Client: How can a minibinder grip the exposed edge of a β-strand, where backbone groups need hydrogen bonds and greasy side chains lie among charged ones? My target is a bacterial zinc ribbon domain-containing protein.

Target sequence: MKLENRKQCPYCAEIIDNKAIICKYCQSIIGGGSVEKAGALVRVRVKTYEKIYSGDIFVPQHLDRVSDVINDSRHFIILINAKEESKTTDTPVGFLAINKTIIEWVRLIGT

Starting binder: NRLPLSEEERKNLILLSIELSEKMGVFWEGILVQEYEVTLSLRIPKSKRDSFVEQFKKFGVVAKIEEDKNGYVTITFFKPN

Here is the predicted structure of the unmutated complex.
Amino acid sequence: MKLENRKQCPYCAEIIDNKAIICKYCQSIIGGGSVEKAGALVRVRVKTYEKIYSGDIFVPQHLDRVSDVINDSRHFIILINAKEESKTTDTPVGFLAINKTIIEWVRLIGT
Amino acid sequence: NRLPLSEEERKNLILLSIELSEKMGVFWEGILVQEYEVTLSLRIPKSKRDSFVEQFKKFGVVAKIEEDKNGYVTITFFKPN
Repeated sequence: MKLENRKQCPYCAEIIDNKAIICKYCQSIIGGGSVEKAGALVRVRVKTYEKIYSGDIFVPQHLDRVSDVINDSRHFIILINAKEESKTTDTPVGFLAINKTIIEWVRLIGT
Repeated sequence: NRLPLSEEERKNLILLSIELSEKMGVFWEGILVQEYEVTLSLRIPKSKRDSFVEQFKKFGVVAKIEEDKNGYVTITFFKPN
């Protein structure tokens, strides 16, 4: 039993594994990692003031729409496999947290 | 070159970035997390920059600060080789 392997989730305050990237209680993504959970990844384009990003947003299976995730209580959205489309150079694929207050629009990209 | 960031290091950088930005009233735009670096995009006045990045030294990273022509600041945290 290793008690030093525990930490508090920054979003719901529950005690979770220190190595967890996804909170098992609130399903928030804490860091950039692979996730298996009930839901779907939806490809989106996100416009901020000066930048356009693309990436996958996770929609839990009990929600029907990307807008349900965007309008939840978290102050930011998470994109995985993310890139900055406003740059013409090679942009690394990664994990991206975007502050909701700067989002101008979100658009689904065709599947 | 650079050393890769562990999962724990990436988590700590993300958590502190969000927490510190809220505490200091620093407006943040985004956090890009990659294997070798974590990049913050934010608006932070020059007077607050040193104290902001100082809080990250305990994680063994260095900070590279760049300002673009629109006044946005990019802070890149990485482990030096």

Consultant: The binder's first strand pairs with that edge, its Glu29, Ile31 and Val33 making backbone hydrogen bonds to the target's Asn99, Ala97 and Phe95. All structures and outcomes here are computed predictions, so real binding may differ. Each mutant is compared with the parent sequence, meaning the best design so far.

Client: What does L32Y do?

Consultant: Binder Leu32, on the pairing strand, rests against target Leu96. Tyrosine is predicted to weaken binding. No reliable pose emerges, so poor accommodation of the ring is only a guess.

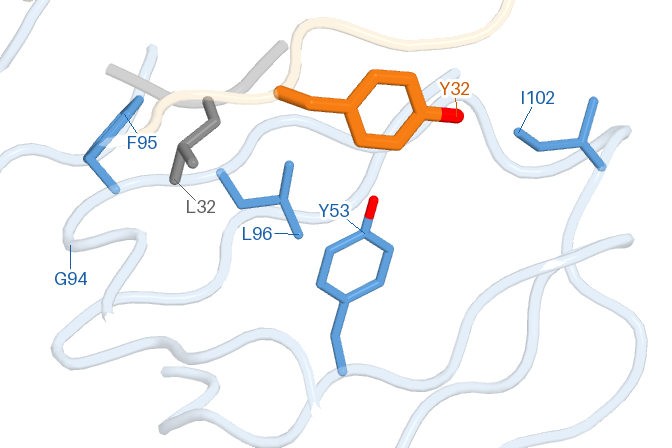
L32Y near target Tyr53, Phe95 and Leu96, with the old side chain gray, the new one orange and target residues blue. Dashes in these pictures mark polar contacts in a single prediction; the text counts only contacts that most of the models share.

Client: And L15D, in the first helix?

Consultant: Binder Leu15 grazes target Pro10. The mutation is predicted to be neutral and is not kept. Aspartate finds no lasting partner, while the binder shifts and its Asp68 gains a salt bridge to target Lys51.

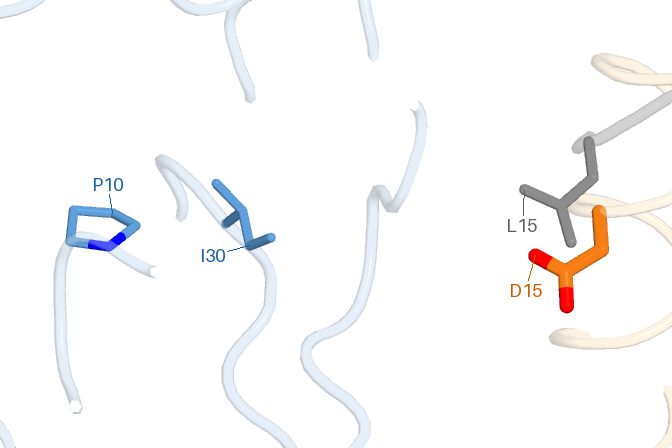
L15D beside target Pro10 and Ile30.

Client: What about E8K+L32H?

Consultant: The binder's helical Glu8 has no stable target contact, while its Leu32 meets target Leu96. The pair underperforms in silico, without a dependable pose. Histidine is the likelier cause, given its location, but neither mutation is isolated.

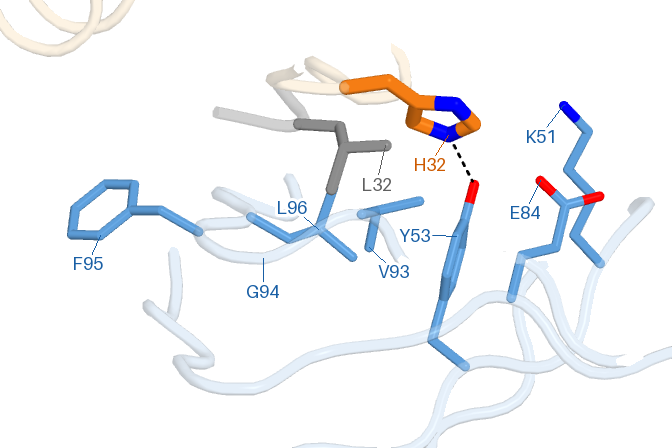
L32H amid target Lys51, Glu84, Val93 and Leu96.

Client: How does E29T fare?

Consultant: Binder Glu29 pairs with the backbone of target Asn99 and leans on target Ile102. Predicted affinity decreases. The pose is uncertain, but threonine may be too short to replace glutamate's side-chain contacts.

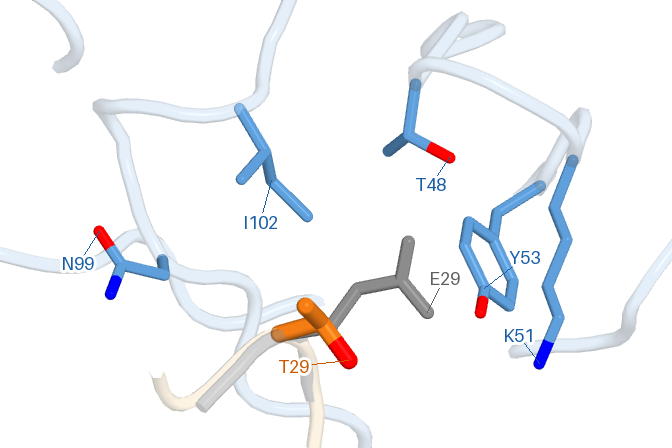
E29T laid onto the earlier pose, near target Asn99 and Ile102.

Client: What happens with V33A?

Consultant: Binder Val33 both packs against target Phe95 and bonds to its backbone. Alanine is predicted to strengthen binding and enters the parent sequence. The hydrogen bond stays while the packing drops away, so the contacts don't explain the gain.

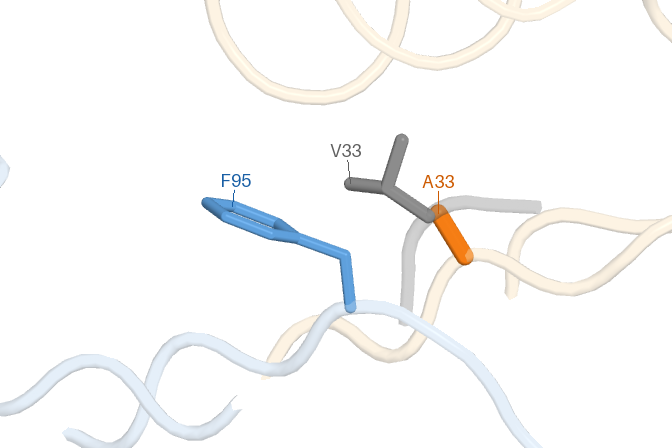
V33A beside target Phe95.

Client: And Y72K, on the fourth strand?

Consultant: Binder Tyr72 only brushes target Tyr49. This mutant outperforms in silico and is carried forward. Lysine forms a salt bridge with target Glu50, probably a better use of the position than a glancing aromatic contact.

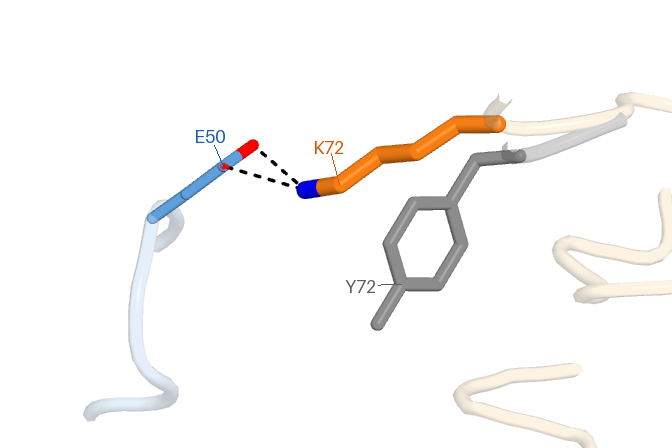
Y72K near target Glu50, with the old binder laid onto the new pose.

Client: What does W28L do?

Consultant: Binder Trp28 spreads across target Phe76, Ala97, Ile98 and Asn99. Leucine is predicted to be deleterious. In a shifted pose it keeps the backbone's hydrogen bond to Asn99 but packs only against Phe76, suggesting that this patch needs the broad indole ring.

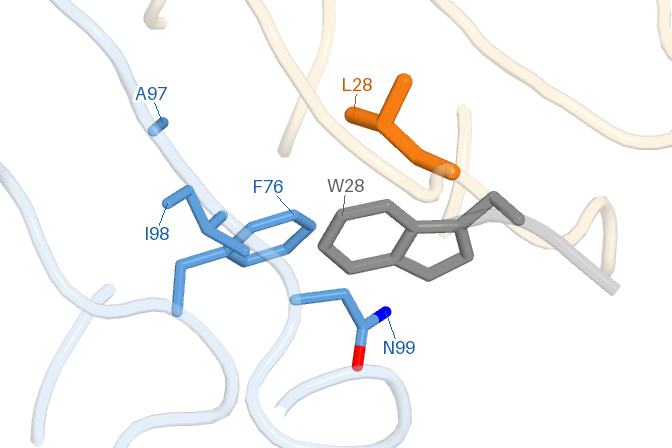
W28L against target Phe76, Ala97, Ile98 and Asn99.

Client: How about I18E?

Consultant: Binder Ile18 reaches from the first helix to target Phe76. Predicted affinity decreases sharply. There is no trustworthy pose, though burying a carboxylate against a nonpolar ring would plausibly be costly.

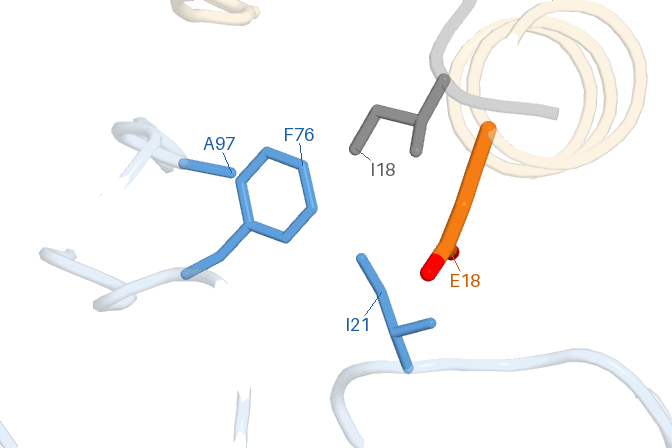
I18E near target Ile21, Phe76 and Ala97.

Client: And L32V?

Consultant: In this parent sequence, Leu32 lies against target Gly94 and Leu96. Valine is predicted to weaken binding. The binder moves, and valine meets target Val93 instead, perhaps lacking the reach for Leu96.

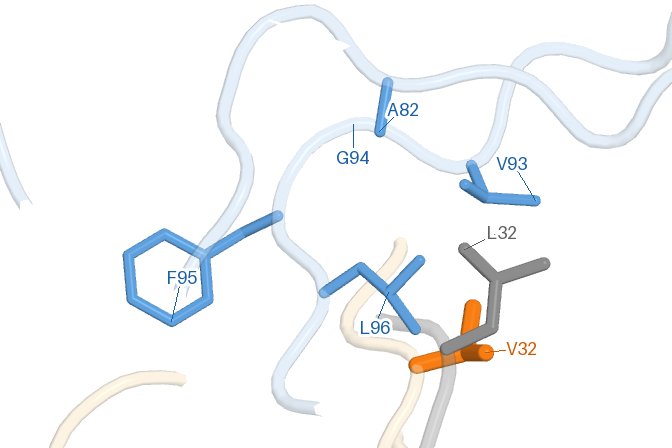
L32V beside target Val93, Gly94 and Leu96.

Client: What comes of G30I+S41E?

Consultant: Binder Gly30 scarcely meets target Ala97, and Ser41, on the binder's second strand, has no regular partner. The pair is predicted to be beneficial, and both are kept. Ile30 nestles among target Tyr53, Leu96, Ile98 and Ile102, while Glu41 forms a salt bridge with target Lys51. The pose adjusts, moving binder Leu32 from target Gly94 to Val93. Filling a hydrophobic hollow and pairing charges could both help, and their shares can't be separated.

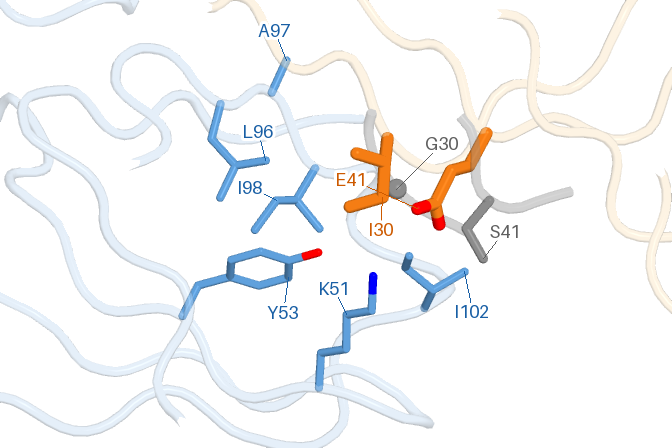
G30I+S41E with target Lys51, Tyr53, Leu96, Ile98 and Ile102.

Client: What about F27L+I31M?

Consultant: Binder Phe27 covers target Asn99 and Thr101, and binder Ile31 pairs with target Ala97. The mutant underperforms in silico. Methionine preserves the backbone bond, but leucine loses its hold. As the binder shifts, its Glu41 bridge breaks, and its Ala33 gives up packing it had regained on target Phe95. Losing the ring may be responsible, though methionine could contribute.

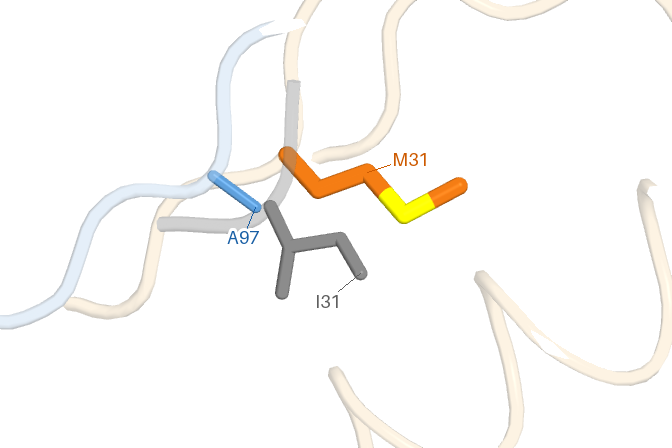
I31M beside target Ala97.

Client: How does L32K fare?

Consultant: Binder Leu32 now sits on target Val93 and Leu96. Predicted affinity increases greatly, and lysine joins the parent sequence. It keeps both contacts and adds a salt bridge to target Glu84, despite the nearby positive charge of target Lys51. Binder Gln34 gains a hydrogen bond to the backbone of target Val93, while binder Glu41 loses its bridge. Lysine's flexible carbon chain probably stands in for leucine while delivering a charge, a combination that tyrosine, histidine and valine lack.

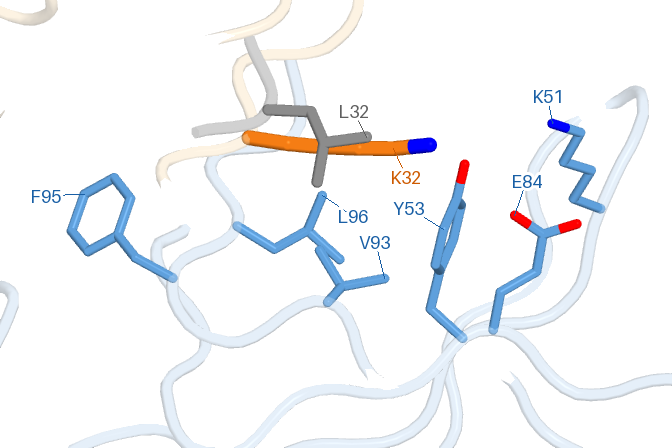
L32K among target Lys51, Glu84, Val93 and Leu96.

Client: And E29A?

Consultant: Besides its contacts with target Asn99 and Ile102, binder Glu29 now hydrogen-bonds to target Tyr49. Alanine is predicted to be strongly deleterious. Only its backbone bond survives, and the shifted pose costs binder Trp28, Ile30 and Gln34 some contacts, although the Glu41 bridge returns. Together with the threonine result, this suggests that glutamate's length and polar tip help seat the strand.

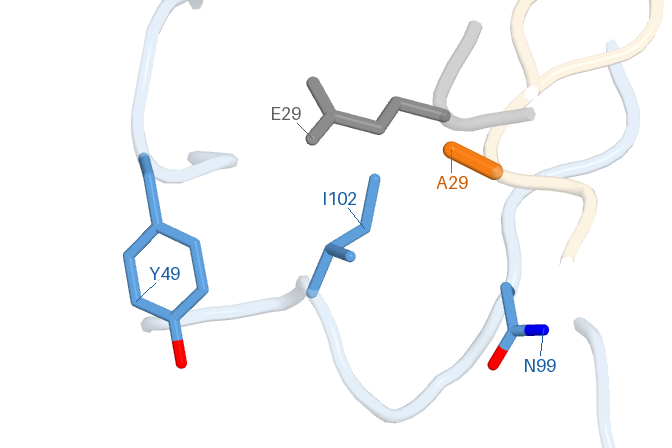
E29A with target Tyr49, Asn99 and Ile102.

Client: What does E19L do?

Consultant: Glu19, in the binder's first helix, has no persistent target contact. Predicted affinity is essentially unchanged, so glutamate stays. Leucine skims target Leu3 and Arg6, apparently too lightly to matter.

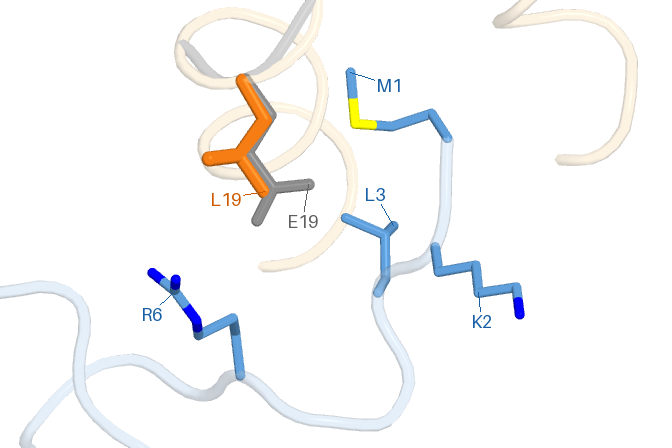
E19L near target Leu3 and Arg6, with the old binder laid onto the new pose.

Client: And K11A?

Consultant: Binder Lys11, in the same helix, just reaches target Ile29. Alanine is predicted to be neutral and is not adopted. It makes no sustained contact, and a shift lifts binder Gln34 from its packing on target Val93. The lysine seems to contribute little.

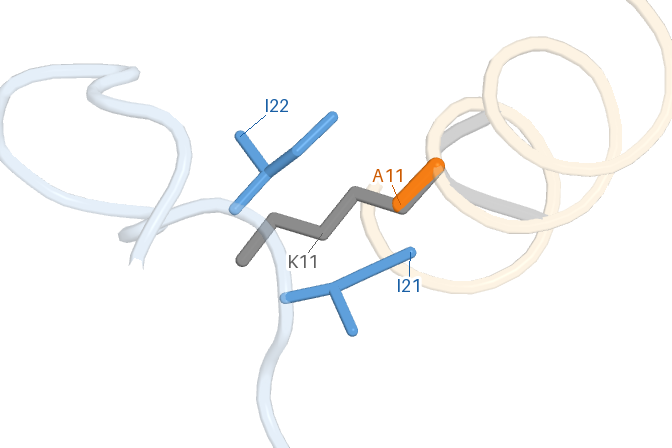
K11A near target Ile21 and Ile22, with the old binder laid onto the new pose.

Client: What happens with L15S+I30V?

Consultant: Binder Leu15 presses on target Ile22, and binder Ile30 fills the hollow by target Tyr53. The mutant performs comparably in silico, leaving the parent sequence unchanged. Both smaller residues make only light contact, and binder Gln34 loses its packing. Binder Glu41 regains its bridge to target Lys51, which may compensate, though binder Lys72 also approaches that positive charge.

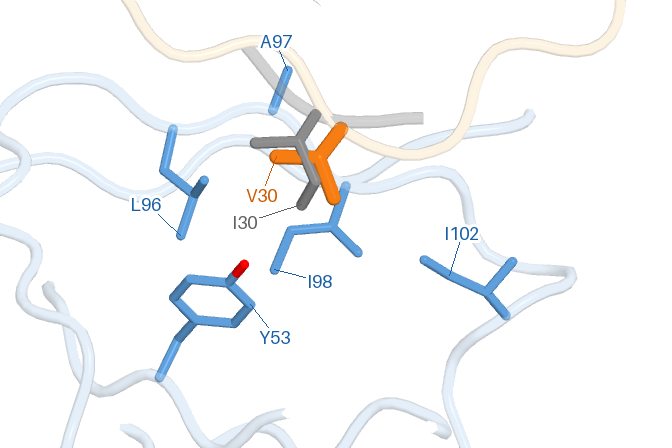
I30V among target Tyr53, Leu96, Ile98 and Ile102.

Client: How about K11W+I31F?

Consultant: Binder Lys11 lightly touches target Ile29, while binder Ile31 bonds to the backbone of target Ala97. The pair is predicted to weaken binding. Tryptophan packs against target Gln8, Ile78 and Phe95, and phenylalanine keeps the backbone bond, but the pose moves and binder Phe27, Ile30 and Gln34 each lose contacts. Added bulk at either position may push the strand out of place.

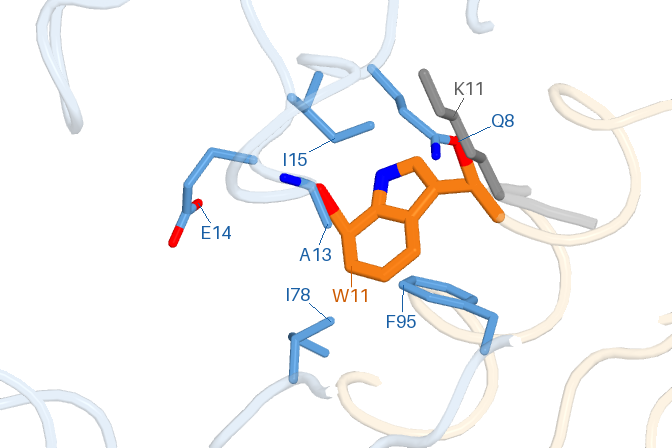
K11W near target Gln8, Ile78 and Phe95, with the old binder laid onto the new pose.

Client: Which design comes out best overall?

Consultant: The one carrying G30I+L32K+V33A+S41E+Y72K, which far outperforms the start in silico and has a confidently predicted interface.

Its sequence: NRLPLSEEERKNLILLSIELSEKMGVFWEIIKAQEYEVTLELRIPKSKRDSFVEQFKKFGVVAKIEEDKNGKVTITFFKPN

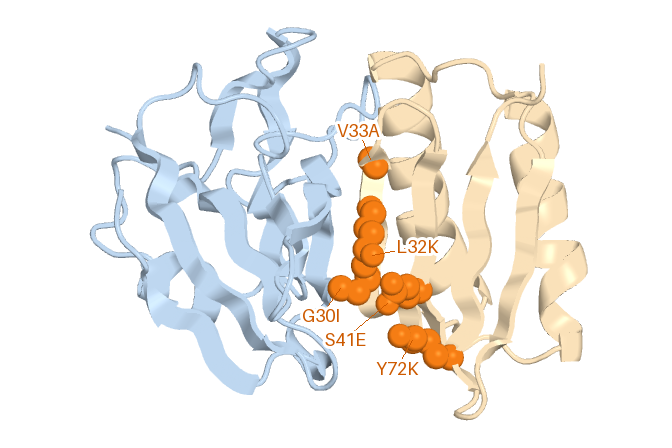
The final complex, with the target pale blue, the binder pale orange and side chains that differ from the start as orange spheres.

Client: So what does this target want from a binder?

Consultant: The predictions favor a strand paired with target Phe95, Ala97 and Asn99. Along it, they favor tryptophan at binder position 28 for broad packing, glutamate at 29 to reach target Tyr49, lysine at 32 to cross a greasy patch toward target Glu84, and a small alanine at 33. Support for the binder's aromatic Phe27, a branched hydrophobic residue at 30 and Ile31 comes only from paired mutations. Binder Glu41 is of uncertain value, since it ends up unbridged and near the like charge of target Glu50.

Beyond the strand, the predictions favor a hydrophobic residue at binder position 18 against target Phe76 and lysine at 72 opposite Glu50, while positions 15 and 19 tolerate the changes tried. They argue against shortening 28 or 29, placing a ring or valine at 32, putting a negative charge at 18, or enlarging 11 and 31 together.